The target was a bacterial transferase hexapeptide repeat protein.

Target sequence: MNFLIKKIIIKIFKITRVLAYSYISDQKLKCKKLQPVLVKGDGVININSSVTFGVERSNHFFTSYAYIDSRGKSSSISIDKNCVFNNSATIISDHEKITIGENCIFGSNLEIINSDFHKLYNSNAIKRKK

Starting minibinder sequence: GRLRVYSSDFLAENRDDVEETDTTRRSRFAIEDGGRTYRFAVETDLRTGEYVVTVDAPDDPNVNGETVRGRN

Modelled complex:
């Protein structure tokens, strides 16, 4: 009884969060959303249906979400089949075209950003990969 | 603009491009941005957690050949 009730509560919590973020998003994605995915922007987003966002047995699964933002009609974000993103991923394309090839796996807190907006606040803020 | 790629517990790889021994993991992945290809090579010492990331991006001389070091 206890174990089954816990599974039901967890499932409702996961589903509700995913649906809420999908509802407020600017575009709908047909990928595997284990955690919520917030989609912003009017740019093209082509994410293969086999792509997965979220890892349940990892930090921040229940508190974070993936942020995907394709800024401008000339912008695109393409993610090919079988890619997996751990929790809290951020992908922002600003009037450019980002492509991530198939079969990639990314750890938590991934940031892939091609916007130059950091120059407006910190001229030395271009960070190299950790 | 510039391309920024960052991860706090750095694991980024194309699963078809990984070599692992008892002591070392070598993995690669690539991102295309604005028609430019950015190839990343990650080498991790599995005993210490130390890693080295090298960027091969001949079409972006500002970052081509850059190396980043850290420890998991």
């Amino acid at each position: 009884m206890n174990f089954l009730i816990k599974k039901i509560i967890i499932k409702i919590f996961k589903i509700t969060r995913v649906l809420a973020y999908s509802y407020i998003s600017d575009q709908k994605l047909k990928c595997k959303k284990l955690q919520p995915v917030l989609v912003k922007g009017d740019g093209v987003i082509n994410i293969n249906s086999s792509v997965t966002f979220g890892v349940e047995r990892s930090n921040h699964f229940f508190t974070s979400y993936a942020y995907i933002d394709s800024r401008g009609k000339s912008s695109s974000i393409s993610i090919d089949k079988n890619c997996v993103f751990n929790n809290s991923a951020t992908i922002i394309s600003d009037h450019e075209k980002i492509t991530i090839g198939e079969n990639c796996i990314f750890g938590s807190n991934l940031e892939i950003i091609n916007s130059d907006f950091h120059k407006l606040y910190n001229s030395n803020a271009i960070k190299r990969k950790k | 603009g510039r391309l920024r790629v960052y991860s706090s517990d750095f694991l980024a790889e194309n699963r078809d491009d990984v070599e692992e021994t008892d002591t070392t993991r070598r993995s690669r992945f690539a991102i295309e941005d604005g028609g430019r290809t950015y190839r990343f090579a990650v080498e991790t010492d599995l005993r210490t957690g130390e890693y080295v990331v090298t960027v091969d991006a001949p079409d972006d001389p500002n970052v081509n050949g850059e190396t980043v070091r850290g420890r998991n």

Every structure and outcome described here was predicted by computation, and none was measured in a laboratory.

## Candidate 1: Glu13

The first edit changed binder glutamate 13 to aspartate. Glu13, in the second strand, made a backbone hydrogen bond with target Ile105 and packed against it.

The result was a large predicted loss, and the starting design remained the running best. The candidate could not be placed on the target with confidence. Aspartate keeps the charge but is shorter and less suited to strands, so it may have unsettled the backbone pairing.

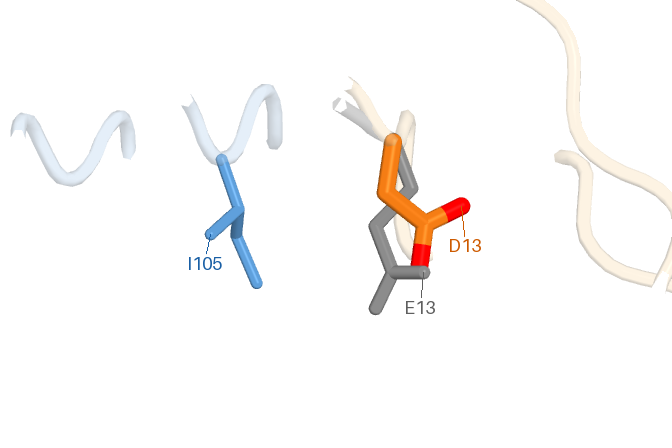
Binder glutamate 13 to aspartate near target Ile105, with the old side chain gray, the new one orange and the target blue. Throughout, dashed lines are the polar contacts of just the one model drawn; the text goes by what most predictions agree on, which may be fewer bonds.

## Candidate 2: Asp16 and Phe40

This candidate changed aspartate 16 to glycine and phenylalanine 40 to alanine. Asp16, in a binder loop, hydrogen-bonded to target Asn103, while Phe40, in the fifth strand, had no consistent target contact.

Predicted affinity decreased sharply, and no reliable pose emerged. Either the removal of a hydrogen-bonding side chain or a cavity in the binder's fold could have been responsible.

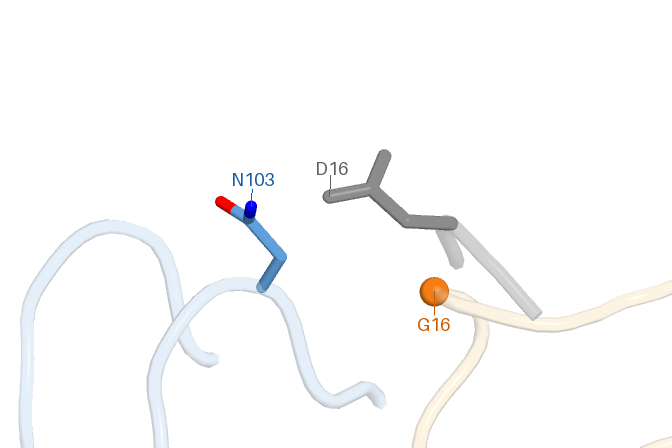
Binder aspartate 16 to glycine, overlaid on the earlier pose beside target Asn103.

## Candidate 3: Arg2 and Asp33

The edits were arginine 2 to glutamine and aspartate 33 to leucine. Arg2, in the binder's opening loop, grazed target residues 113 to 116. Asp33, in its fourth strand, packed against and hydrogen-bonded to target Asn114, close to the like charge of target Glu96.

This was a much poorer predicted binder, with no dependable placement. Leucine cannot make a side-chain hydrogen bond, which may have mattered, but the two edits could not be separated.

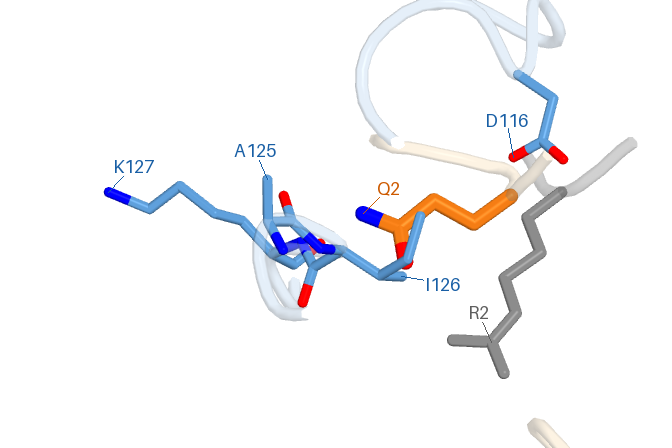
Binder arginine 2 to glutamine, overlaid on the earlier pose near target Asp116, Ile126 and Lys127.

## Candidate 4: Ser7 and Ser8

One binder loop received two edits, serine 7 to leucine and serine 8 to glycine. Ser7 hydrogen-bonded to the backbone of target Ser108, and Ser8 to target Asn109.

Predicted affinity was essentially unchanged, and the edits were not kept. Leu7 rested against target Phe106, and Gly8 only brushed the target. Binder Asp9 gained hydrogen bonds to target Ser108 and Asn109, while binder Leu11 lost its bond to target Gly107. The loop seemed to trade contacts of similar worth.

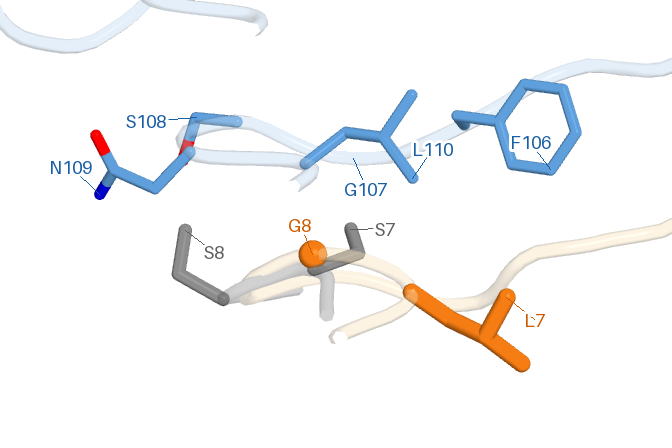
Binder serine 7 to leucine and serine 8 to glycine near target Phe106 to Leu110, with the old binder overlaid on the new pose.

## Candidate 5: Glu32

A single edit changed glutamate 32 to glutamine in the binder's fourth strand. Glu32 shared a backbone hydrogen bond with target Thr99.

The modelled interaction got stronger, and this candidate became the running best. Gln32 kept the bond and also packed against Thr99. The pose shifted, bringing binder Ser7 against target Gly107 and letting binder Ser8 hydrogen-bond to target Ser108. Glutamine is about the size of glutamate but neutral, so it may have settled against the target more easily.

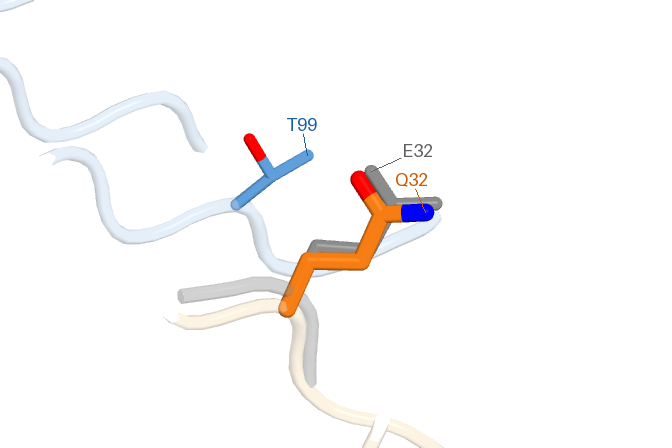
Binder glutamate 32 to glutamine beside target Thr99.

## Candidate 6: Tyr6 and Phe10

Next came tyrosine 6 to arginine and phenylalanine 10 to alanine. Tyr6, in the binder's first strand, paired backbones with target Glu111 and packed against it. Phe10, in the following loop, lay against target Ile105 and Gly107, with a backbone bond to the latter.

The pair was predicted to bind far more weakly. Arg6 kept the backbone bond and formed a salt bridge with Glu111, while Ala10 made no lasting contact. An exposed salt bridge may have been poor compensation for losing two aromatic rings.

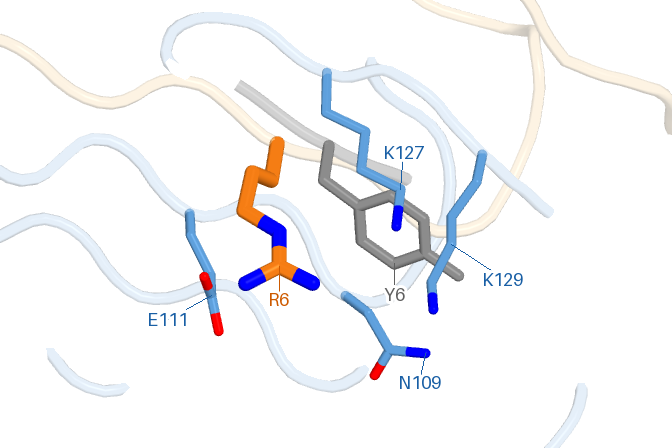
Binder tyrosine 6 to arginine near target Asn109, Glu111, Lys127 and Lys129.

## Candidate 7: Val5 and Ala12

This candidate changed valine 5 to isoleucine and alanine 12 to valine, in the binder's first and second strands. Val5 lightly touched target Glu111 and Ile112, and Ala12 sat against target Phe106.

A large predicted loss followed, and the binder's position became uncertain. Both edits added bulk, so one or both may have overfilled the space between the proteins.

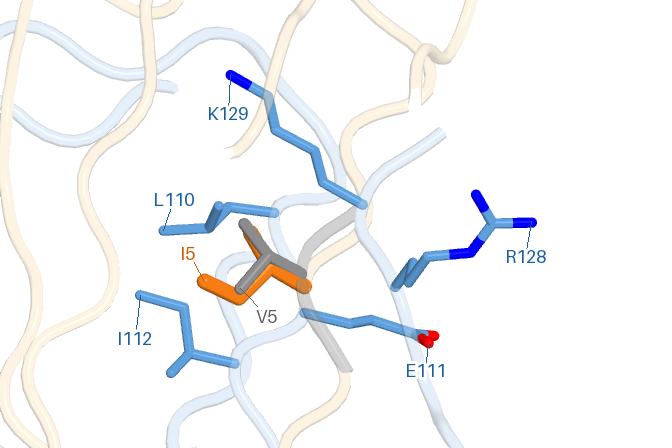
Binder valine 5 to isoleucine near target Leu110, Glu111 and Ile112.

## Candidate 8: Tyr6

Changing binder tyrosine 6 to phenylalanine removed just a hydroxyl from the ring that lay against target Glu111.

Predicted affinity decreased. Phe6 retained both the packing and the backbone bond, but the pose moved. Binder Ser7 and Phe10 lost their packing against target Gly107, as did binder Asn14 against target Cys104. The hydroxyl apparently helped, although no specific contact explained how.

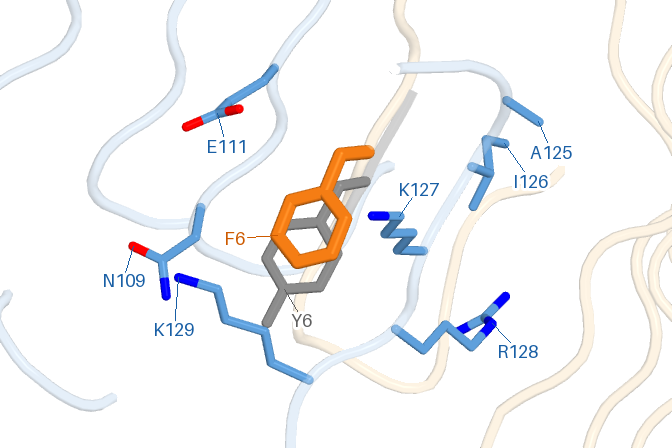
Binder tyrosine 6 to phenylalanine near target Asn109, Glu111 and Lys127.

## Candidate 9: Asp9 and Arg15

The edits were aspartate 9 to histidine and arginine 15 to histidine, both in binder loops. Asp9 packed against target Gly107 and Ser108 and hydrogen-bonded to Ser108. Arg15 bonded to the backbones of target Asn82 and Asn103 and lay along target Asn103 and Ile105.

The modelled interaction got much weaker, leaving no trustworthy pose. Histidine probably could not reproduce arginine's reach or aspartate's compact hydrogen bonding, though either edit might have dominated.

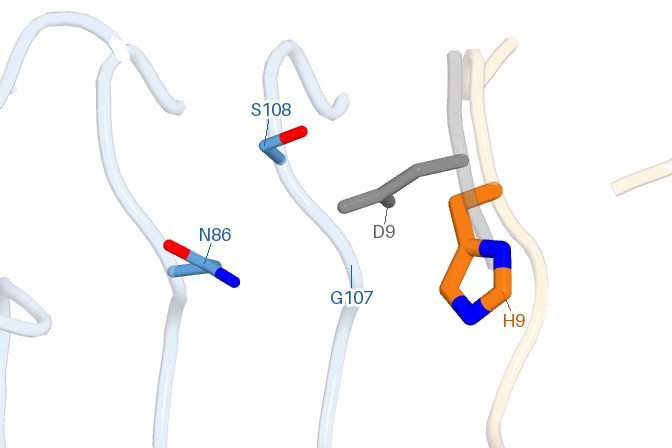
Binder aspartate 9 to histidine, overlaid on the earlier pose near target Asn86, Gly107 and Ser108.

## Candidate 10: Phe10 and Glu13

Here the binder edits were phenylalanine 10 to tryptophan and glutamate 13 to methionine. Phe10 contacted target Ile105 and Gly107, and Glu13 paired backbones with Ile105.

This was a better predicted binder and became the running best. Met13 kept the backbone bond, but Trp10 had no persistent target contact, and binder Ser8 and Asp9 each lost a hydrogen bond to target Ser108. The contacts did not explain the gain. Together with candidate 1, it suggested that a long, strand-compatible side chain mattered more than charge at position 13.

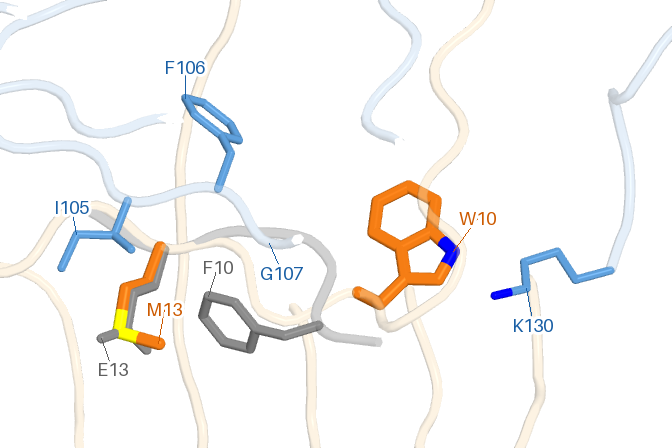
Binder phenylalanine 10 to tryptophan and glutamate 13 to methionine near target Ile105, Phe106 and Gly107.

## Candidate 11: Arg2 and Arg4

This candidate changed arginine 2 to lysine and arginine 4 to lysine. Binder Arg2 lay near the like charge of target Arg128, and Arg4, in the first strand, made a backbone bond with target Ile113.

Predicted affinity held about level, so the running best stayed. Lys2 skimmed target Ile113 and Asn114. Lys4 kept the backbone bond, formed a salt bridge with target Glu111 and packed against target Lys127. Either long, positive side chain seemed acceptable.

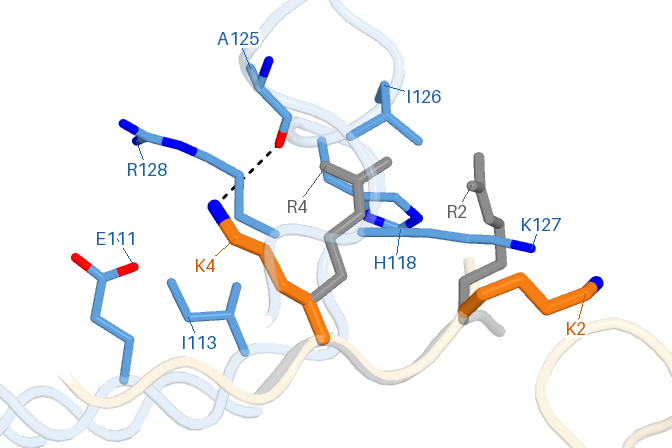
Binder arginine 2 to lysine and arginine 4 to lysine near target Glu111, Ile113, Lys127 and Arg128.

## Candidate 12: Asp33 and Arg69

The edits were aspartate 33 to asparagine and arginine 69 to serine. Binder Asp33 still bonded to and packed against target Asn114, near target Glu96. Arg69, in the binder's seventh strand, had no regular target contact.

The candidate was predicted to bind more tightly and became the running best. In a shifted pose, Asn33 kept the hydrogen bond without the packing, and Ser69 remained unengaged. Relief of repulsion from Glu96 was a plausible reason, and leucine's inability to keep that bond would fit candidate 3. Neither edit was tested alone, however.

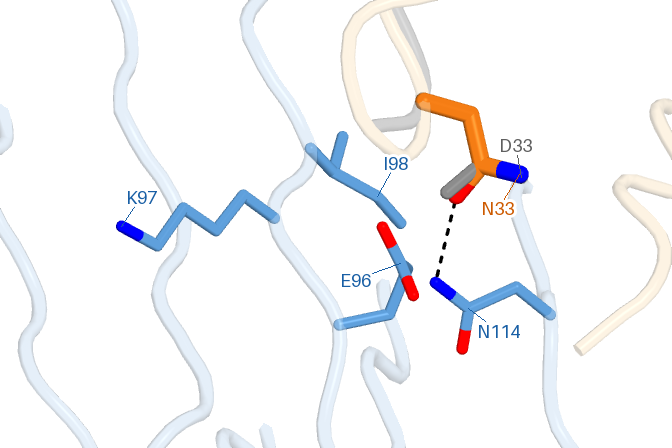
Binder aspartate 33 to asparagine near target Glu96, Lys97, Ile98 and Asn114.

## Candidate 13: Arg4 and Ser7

Next were arginine 4 to valine and serine 7 to lysine. Binder Arg4 paired backbones with target Ile113 and leaned on target His118, while Ser7 now only grazed target Ser108 and Asn109.

Predicted affinity decreased steeply. Val4 kept the backbone bond but lost His118, and binder Gly34 lost a bond to target Glu96. Lys7 bonded to the backbones of target Gly107 and Ser108 and packed against Gly107 and Leu110. Those additions may not have offset losing the long, positive side chain at position 4.

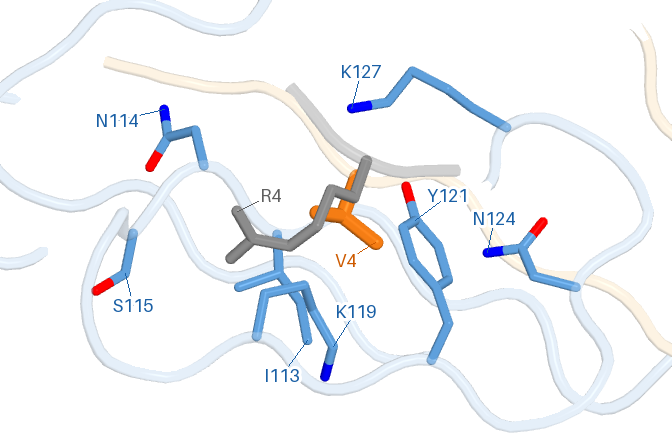
Binder arginine 4 to valine near target Ile113, Asn114 and Lys127.

## Candidate 14: Arg2 and Asp9

This candidate changed binder arginine 2 to methionine and aspartate 9 to lysine. Arg2 made glancing contact with target residues 113 to 116, His118 and Tyr121, as Asp9 did with target Gly107 and Ser108.

It was a far poorer predicted binder. Both new residues still touched the target only lightly, so contacts offered little explanation. Removing one charge and reversing another may have disturbed longer-range electrostatics or loop shape.

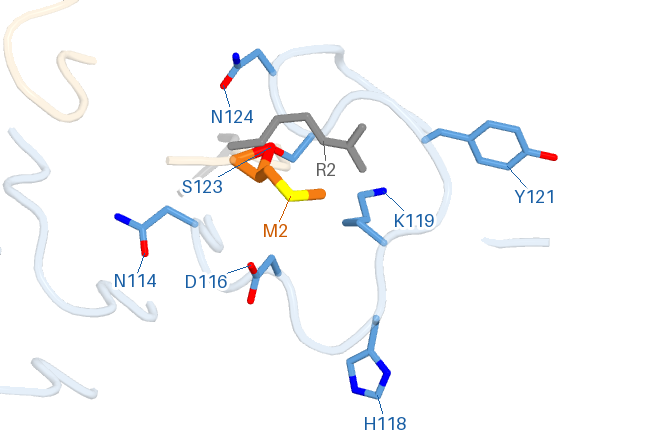
Binder arginine 2 to methionine near target Asn114, Asp116, His118 and Tyr121.

## Candidate 15: Val63

The only edit was valine 63 to serine, at a binder loop position with no sustained target contact.

The outcome was a large predicted loss. Ser63 did not engage the target either, but the pose changed, and binder Ser7 and Asp9 gained hydrogen bonds to target Ser108. Those bonds did not account for the loss. Valine may have supported the binder's own hydrophobic packing, which a small polar residue could not do.

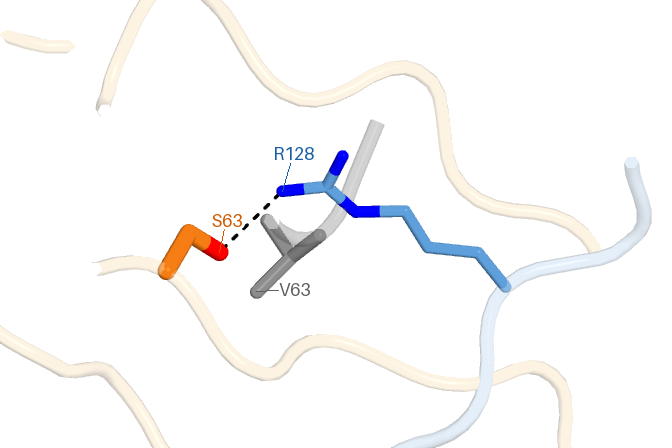
Binder valine 63 to serine, with target Arg128 drawn and the old binder overlaid on the new pose.

## Candidate 16: Asp16 and Asn62

Two binder loop edits changed aspartate 16 to serine and asparagine 62 to glutamate. Asp16 hydrogen-bonded to target Asn103, whereas Asn62 had no stable partner on the target.

The modelled interaction got weaker. Neither new residue held a target contact, although binder Arg2 gained packing against target Ser123. The missing Asn103 bond was a likely contributor, consistent with candidate 2, though both candidates carried a second edit.

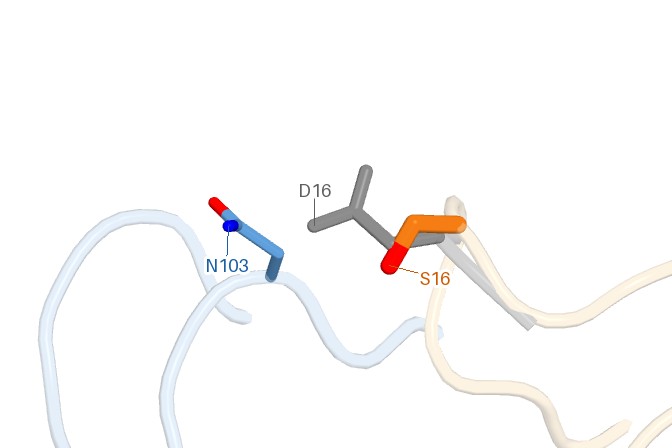
Binder aspartate 16 to serine beside target Asn103.

## Candidate 17: Arg2 and Phe29

The edits were arginine 2 to leucine and phenylalanine 29 to methionine. Binder Arg2 brushed the target loop around Asp116, and Phe29, in the fourth strand, packed against target Phe106.

This candidate was predicted to bind much more weakly. The pose shifted, with Leu2 against target Arg128, binder Leu3 against target Asn114 and Met29 still on Phe106. Flexible methionine may have replaced the aromatic contact poorly, or the lost charge at position 2 may have mattered.

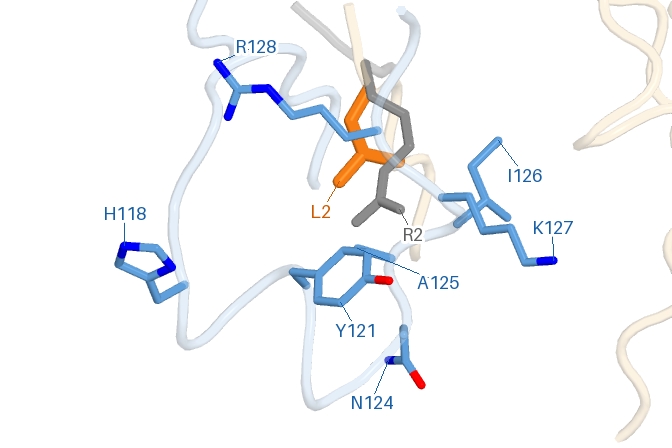
Binder arginine 2 to leucine near target His118, Tyr121 and Arg128.

## The overall best design

Candidate 12 was the overall best and a far better predicted binder than the start. It carried phenylalanine 10 to tryptophan, glutamate 13 to methionine, glutamate 32 to glutamine, aspartate 33 to asparagine and arginine 69 to serine.

Final sequence: GRLRVYSSDWLAMNRDDVEETDTTRRSRFAIQNGGRTYRFAVETDLRTGEYVVTVDAPDDPNVNGETVSGRN

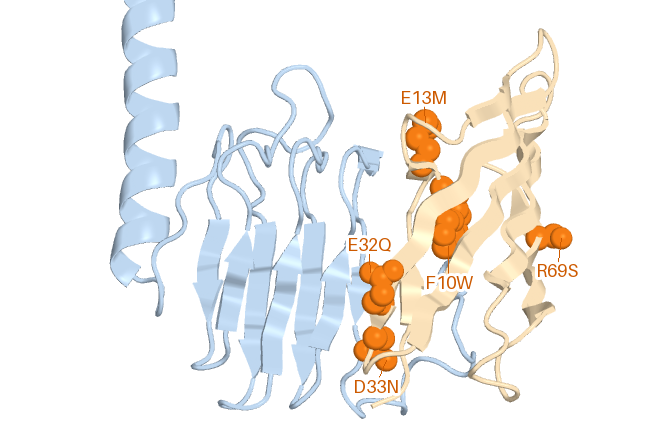
The final complex, with the target pale blue, the binder pale orange and side chains that differ from the start as orange spheres.

## What the predictions favored

The predictions favored an interface built on backbone hydrogen bonds. Binder positions 4, 6, 11, 13 and 15 paired with target Ile113, Glu111, Gly107, Ile105 and Asn103, respectively, and positions 32 and 34 with target Thr99 and Lys97. Hydrophobic packing came from binder Ala12 and Phe29 on target Phe106, and binder Val5 and Ile31 on target Ile112.

Single edits supported glutamine at binder position 32, tyrosine at 6 and valine at 63, and argued against aspartate at 13. Paired edits pointed more tentatively to a long side chain such as methionine at 13, a neutral hydrogen-bonding one at 33, and arginine or lysine at 2 and 4. They also favored keeping an aromatic ring at 10, along with binder Asp9, Arg15, Asp16 and Phe29.

The changes to avoid, by these predictions, were enlarging binder positions 5 and 12 together and stripping hydrophobic residues merely because they did not touch the target. Every predicted gain replaced an acidic strand residue with a neutral one of similar length that kept its hydrogen bond, whereas extra hydrogen bonds or salt bridges were no reliable sign of higher predicted affinity.